# Designing an antibody Fv against a bacterial toxin

Target toxin: MPKYILSTEAQNSLKGIQKFSKENFGKNRTKLYLEELRKQLKALAENPSLGVVREDLKVGFYSHFTGSHTIYYRIPPEYIDIIDVLHQSMDPSRHISN

Starting Fv, numbered sequentially along each chain: VH: QVQLQQSGADLVRPGASVKLSCTASGFIFTFYFIHWVKQRPEQGLEWIGRIYPKNGATKYAPKFQDKATLTADTSSNTAYLQLSSLTSEDTAVYYCGRGHHFESWGQGTTLTVSS VL: DIVMTQSQKLMSTSVGDRVSITCKASQIVDIDLAWYQQKPGQSPKPLIYLASSRFTGVPDRFTGSGSGTDFTLTINNVQSDDLADYFCLQLDKLPLTFGAGTKLELK

A model of the two together, with the target as the first chain:
């Protein structure tokens, strides 16, 4: 099965998204939103070409826009490595590039 | 199983051009970069460049910018390396590789440039 | 361009030994480093990616370590089948650059 792995940064970002969404939109909308994000992560694992190349950030990096958030990833052998998940308003160069 | 099948050995004259091929099977060709690498016994391995078959976008090492042209044909799952204005310095084994981490390599194509 | 230095060009060893092959980058490459094995007349075989992760099918006696600029490939319990050239490759910055290689031979 194609798979993805969340980095520590991506895990923390998802926790932040969950907390912010619960506080502002309630439990039910938060659950649905996180389920949609998980579906997008699984879709990327099945087709890593859904995103666009982001060598402006780092060689080997990609991004996939999901409406409210952008998923940043790279493609090691046999899985995708989820670098971070950032709100569309955030500047990825301040959070992702080395 | 992932396989990169490269074209056979070639003997060419100085000043000519050559087009080497790398045919992919066992994976979806548009999902991954295809890289090209030159190997000479005393100079080791040199990265020539890579192509993204999904959209044809290329990047080249500066040394090869005016020597190499990378193309891909998604209908035949084949990547190409064209080398122009050949000299003896182009005599080498050329490999294609799949993916950012070169997780699969072709068998290599020996190119000999000789008068 | 990032220069990848493998200071030992040739290493002599015996079956059963532990061997460490080093690779030093001229600039920080984080963990974006891979190791490959190549035998005469063959294409390179992948060993390690992301400094320490083994490719599928690579025996666990091959281990990679390091980050930043200093990297090591360690071969525990060397087998005669391990006699080959070993190359590092940095994947952090274009152009991608290889080490010059370390040849492992029997004493």

All structures and binding outcomes here are computed predictions, not measurements.

## Heavy H101Y + light D30N + light F55E

In which direction do these changes push binding, compared with the starting design?

Result: Nowhere; predicted binding stays about level, and the start remains the running best. Heavy Y101 gives up histidine's hydrogen bond to the target's I75 backbone but packs against I75, P76 and P77, perhaps compensating. Light E55 still rests on target P77, and light position 30 stays peripheral.

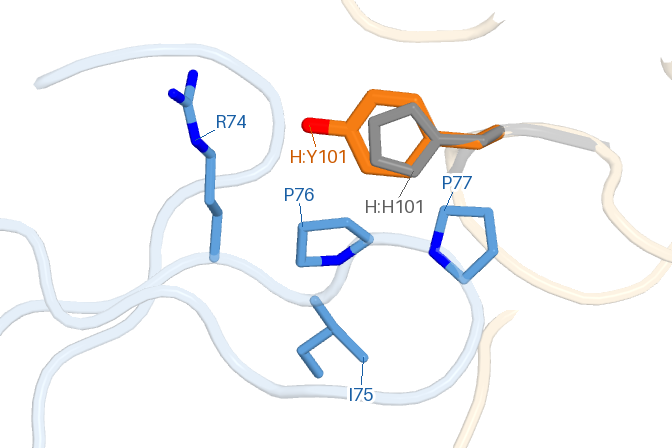
Heavy H101Y beside target R74 to P77, with the old side chain gray, the new one orange and target residues blue. Dashes in these pictures mark polar contacts in a single prediction; a bond that most other predictions lack is treated as absent in the text.

## Light D30Y + light Y49W

Does this pair improve binding, or is it a liability?

Result: It is a severe predicted liability. Light Y49 lies against target P76, P77 and Y79, while light D30 only grazes the target. Either larger ring might crowd the interface, but the mutant cannot be placed reliably enough to tell.

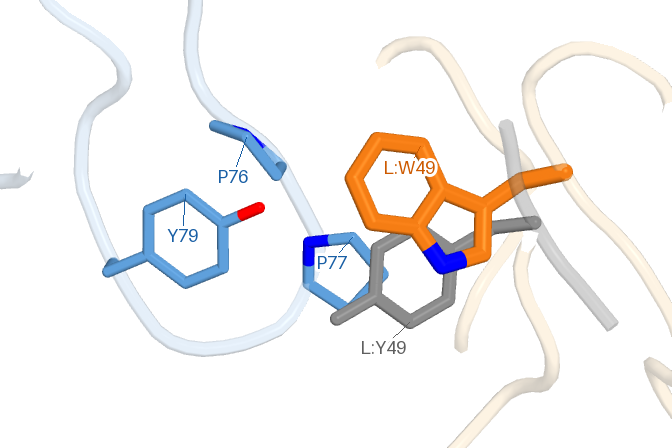
Light Y49W near target P76, P77 and Y79.

## Heavy R50N

True or false: heavy R50N makes the Fv a weaker binder.

Result: True, it is predicted to become much weaker. Heavy R50 forms a salt bridge with target E55, which short, neutral asparagine cannot reproduce. No reliable pose emerges, suggesting that this charge pair anchors the complex.

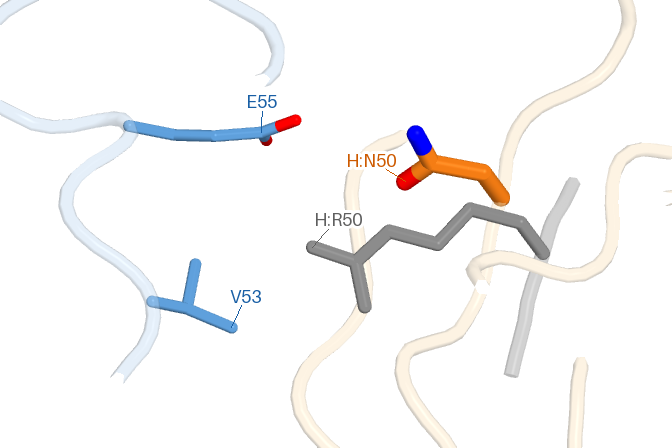
Heavy R50N near target V53 and E55.

## Heavy Y32W + heavy K54T + light D92M

True or false: these changes alter binding very little.

Result: False; predicted binding deteriorates sharply. In the running best, heavy K54 hydrogen-bonds to the target's S49 backbone, light D92 pairs with target K58, and heavy Y32 skims target P48 and I75. The mutant's placement is uncertain, and no single change can be blamed.

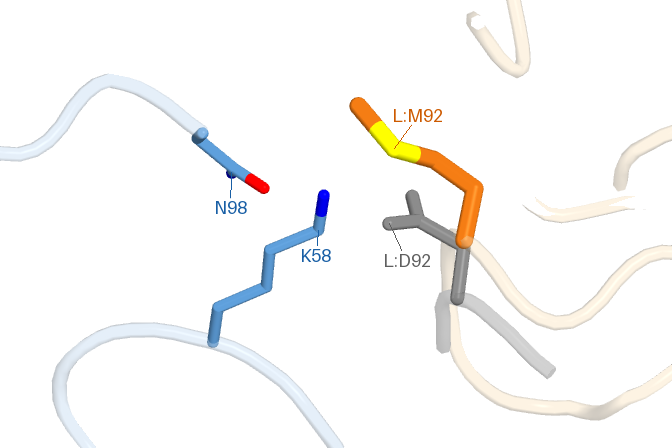
Light D92M near target K58 and N98.

## Heavy F33Y + heavy H100S

Should this mutant be considered a gain-of-binding variant?

Result: No, it is predicted to lose heavily and has no dependable pose. Heavy F33 sits against target V53 and Y62, and heavy H100 against target V59 and G60. Burying an extra hydroxyl at heavy 33 could be costly, though serine may also contribute.

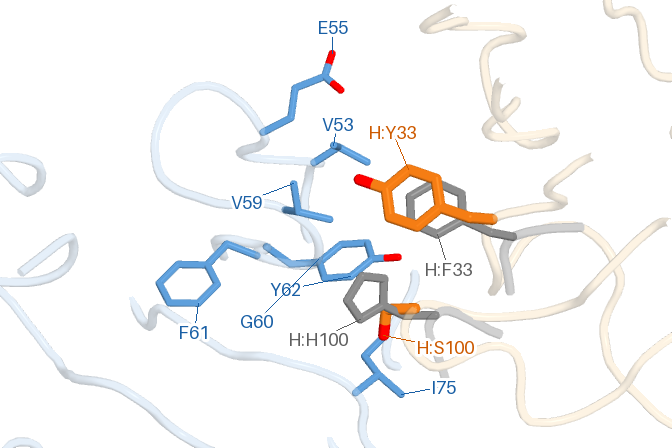
Heavy F33Y + H100S among target V53, V59, G60 and Y62.

## Heavy F31D + heavy R50D + heavy Y52N

In which direction do these changes push binding?

Result: Steeply downward in the prediction, with no clear placement. The mutant removes rings that cover target N47, P48 and V53. It also replaces the positive partner of target E55 with a negative one, probably harmful given heavy R50N.

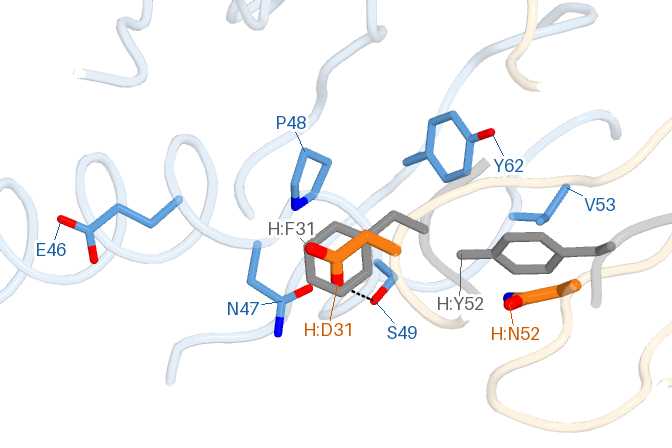
Heavy F31D + Y52N near target N47, P48 and V53.

## Heavy H100D

Does heavy H100D improve binding, or is it a liability?

Result: It improves predicted binding and becomes the running best. Histidine's packing on target V59 and G60 gives way to packing and a hydrogen bond with target Y62. A carboxylate is a good acceptor for a tyrosine hydroxyl, which plausibly explains the gain. Elsewhere, heavy Y32 settles onto target P48, while light Y49 leaves target P76.

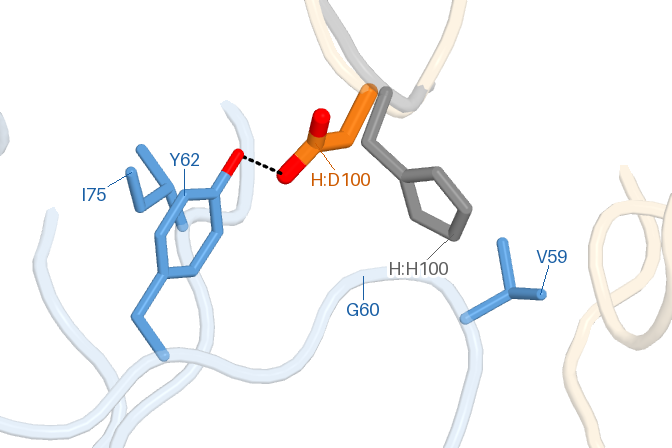
Heavy H100D among target V59, G60, Y62 and I75.

## Heavy Y52R + heavy H101M + light Y49F

True or false: these changes make the Fv a weaker binder.

Result: False, it is predicted to become stronger, and all three carry forward. Heavy R52 keeps the contact with target V53 and adds hydrogen bonds to the target backbone at S49 and G51; arginine's long arm suits reaching exposed carbonyls. Heavy M101 extends its contact from target P77 to P76, and light F49 spreads over both prolines and target Y79. The credit cannot be divided.

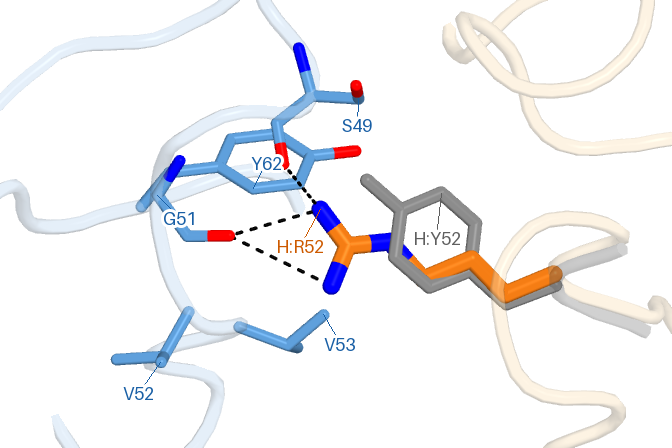
Heavy Y52R beside target S49, G51 and V53.

## Heavy F31H + heavy D100Y + light F49Y

True or false: compared with the running best, this mutant changes binding very little.

Result: False; predicted binding falls a long way. Heavy H31 gains a hydrogen bond to target N47, but heavy Y100 abandons target Y62 for V59 and G60. Light Y49 retains only target P77, and heavy Y32 leaves target P48. Losing the Y62 bond is one plausible cause.

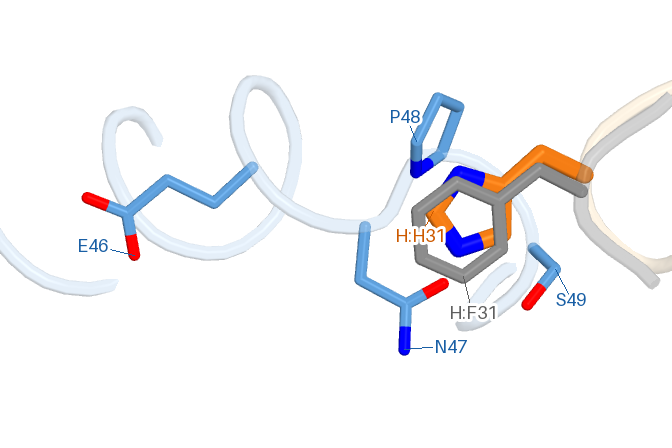
Heavy F31H beside target E46 to S49.

## Heavy M101I

Should heavy M101I be considered a gain-of-binding variant?

Result: No, it suffers a large predicted loss and yields no trustworthy pose. Methionine lies along target P76 and P77. Isoleucine is also hydrophobic but branches next to the backbone, unlike histidine, tyrosine or methionine, so shape may be the problem.

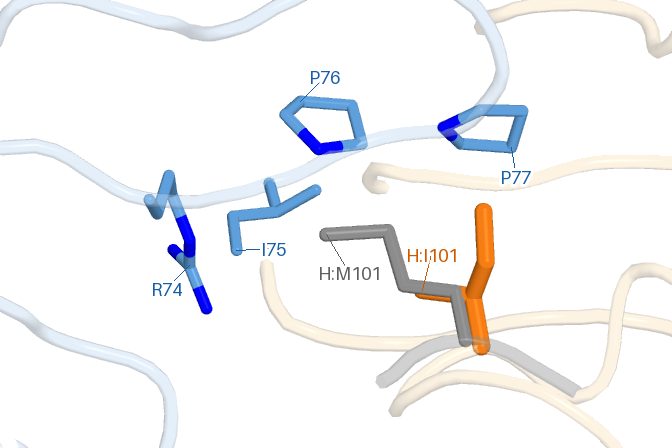
Heavy M101I, laid onto the earlier design's pose, near target R74 to P77.

## Heavy Y32F + heavy D100W

In which direction does this pair push binding?

Result: Far downward, as modelled. Heavy Y32 packs against target P48 and I75, whereas phenylalanine only brushes I75. Heavy W100 reaches target V59, G60 and R74 but forfeits the Y62 bond, again suggesting that bulk is a poor substitute for it.

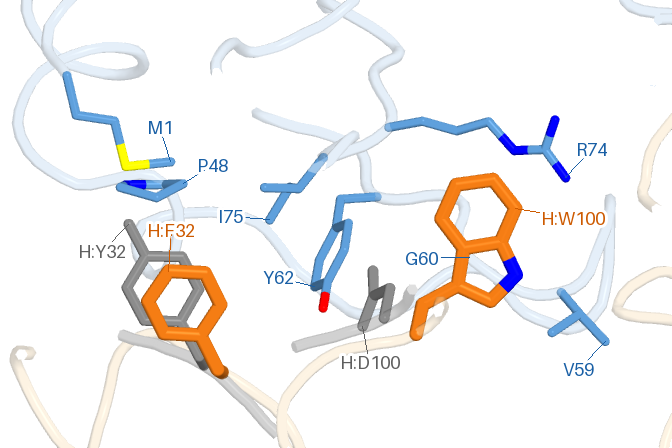
Heavy Y32F + D100W near target P48, V59, G60, Y62, R74 and I75.

## Light D92N + light K93Y

Does this pair improve binding, or is it a liability?

Result: Neither; it is predicted to be about neutral and is not kept. Light N92 loses the salt bridge to target K58, and light position 93 still only grazes target V59. That bridge may be dispensable here because other light-chain aspartates also serve K58.

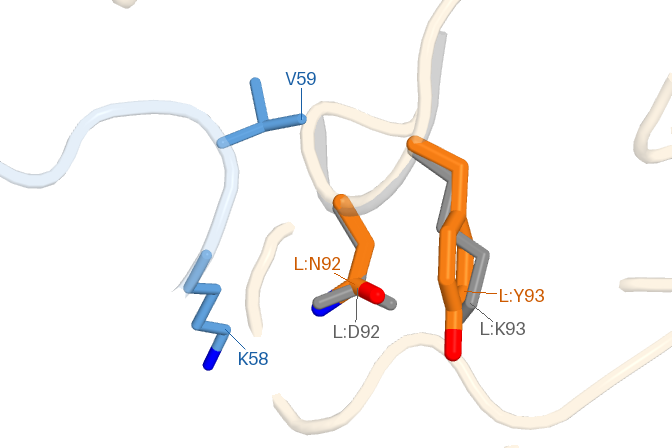
Light D92N + K93Y near target K58 and V59.

## Light D30N + light F49Y

True or false: this pair makes the Fv a weaker binder.

Result: False, predicted binding strengthens, making this the running best. Light D30 has a salt bridge to target K58 in the preceding design, and asparagine gives it up. Light Y49, the original residue, touches target P77 but drops P76 and Y79. These lost contacts do not explain the gain.

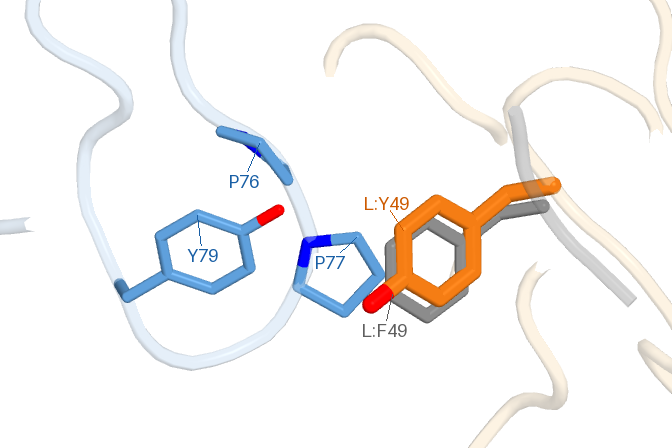
Light F49Y beside target P76, P77 and Y79.

## Heavy D100Y + light Y49F

True or false: these changes alter binding very little.

Result: False; predicted binding deteriorates. Heavy Y100 trades the target Y62 bond for packing on G60, R74 and I75, while light F49 holds no stable contact. Light L91 gains a backbone hydrogen bond with target R74, but light F55 and T56 lose target P77 and E78. The interface appears to shift unfavorably.

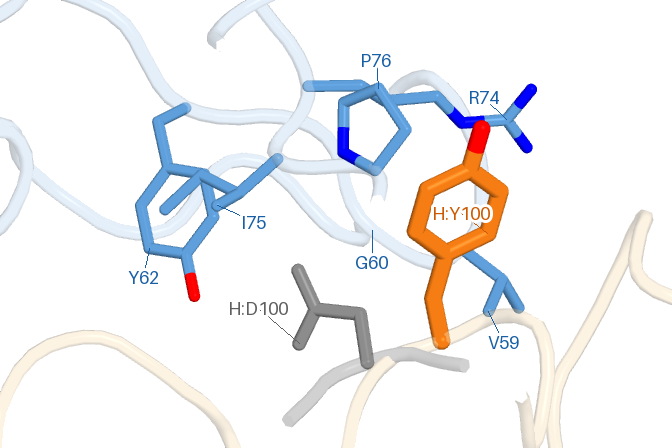
Heavy D100Y among target G60, Y62, R74 and I75.

## Light F55N + light L91F

Should this mutant be considered a gain-of-binding variant?

Result: No, it loses a great deal of predicted binding. Light N55 keeps little of phenylalanine's contact with target P77, and light F91 merely skirts target V59 and R74. Heavy D100 also loses target Y62, hinting at a wider disturbance. Light F55E was tolerated in an earlier combination, so losing the ring may not be the whole explanation.

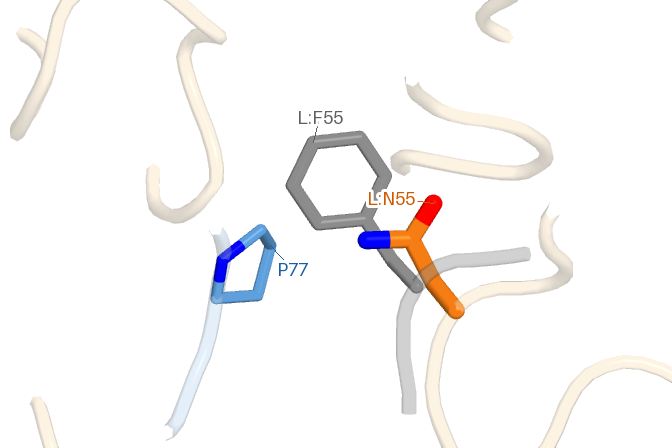
Light F55N beside target P77.

## Heavy Y52R + heavy H100D + heavy H101M + light D30N

The best design overall carries these four changes. It has a confidently modelled interface and is predicted to bind far better than the start.

Final Fv: VH: QVQLQQSGADLVRPGASVKLSCTASGFIFTFYFIHWVKQRPEQGLEWIGRIRPKNGATKYAPKFQDKATLTADTSSNTAYLQLSSLTSEDTAVYYCGRGDMFESWGQGTTLTVSS VL: DIVMTQSQKLMSTSVGDRVSITCKASQIVNIDLAWYQQKPGQSPKPLIYLASSRFTGVPDRFTGSGSGTDFTLTINNVQSDDLADYFCLQLDKLPLTFGAGTKLELK

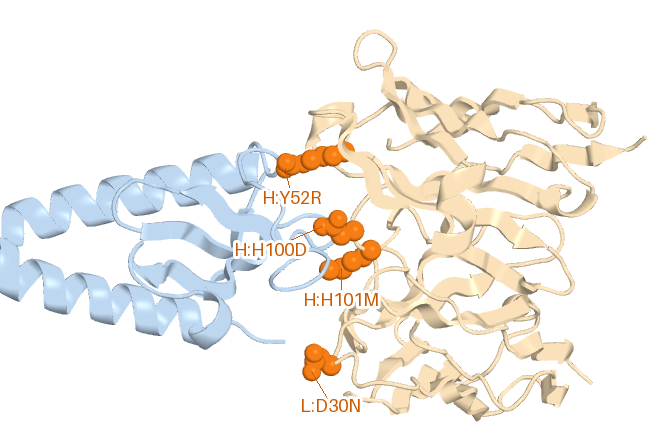
The final complex, with the target pale blue, the binder pale orange and side chains that differ from the start as orange spheres.

## What this target wants from a binder

The predictions favor a positive charge at heavy 50 for target E55 and a compact hydrogen-bond acceptor, aspartate, at heavy 100 for target Y62. Both rest on single-change mutants.

Less directly, they favor long donors at heavy 52 and 54 for the target backbone around S49 and G51, and aromatics at heavy 31 to 33 over target P48, V53 and Y62. Target P76 and P77 suit flexible methionine at heavy 101, with light Y49 and F55 alongside. Light D32 pairs with target K58 and R74, while light 30 and 92 each tolerate asparagine in the combinations tried.

The predictions disfavor removing heavy R50 or placing isoleucine at heavy 101. Large aromatics at heavy 100 and tryptophan at light 49 also look risky, although they appear only alongside other changes.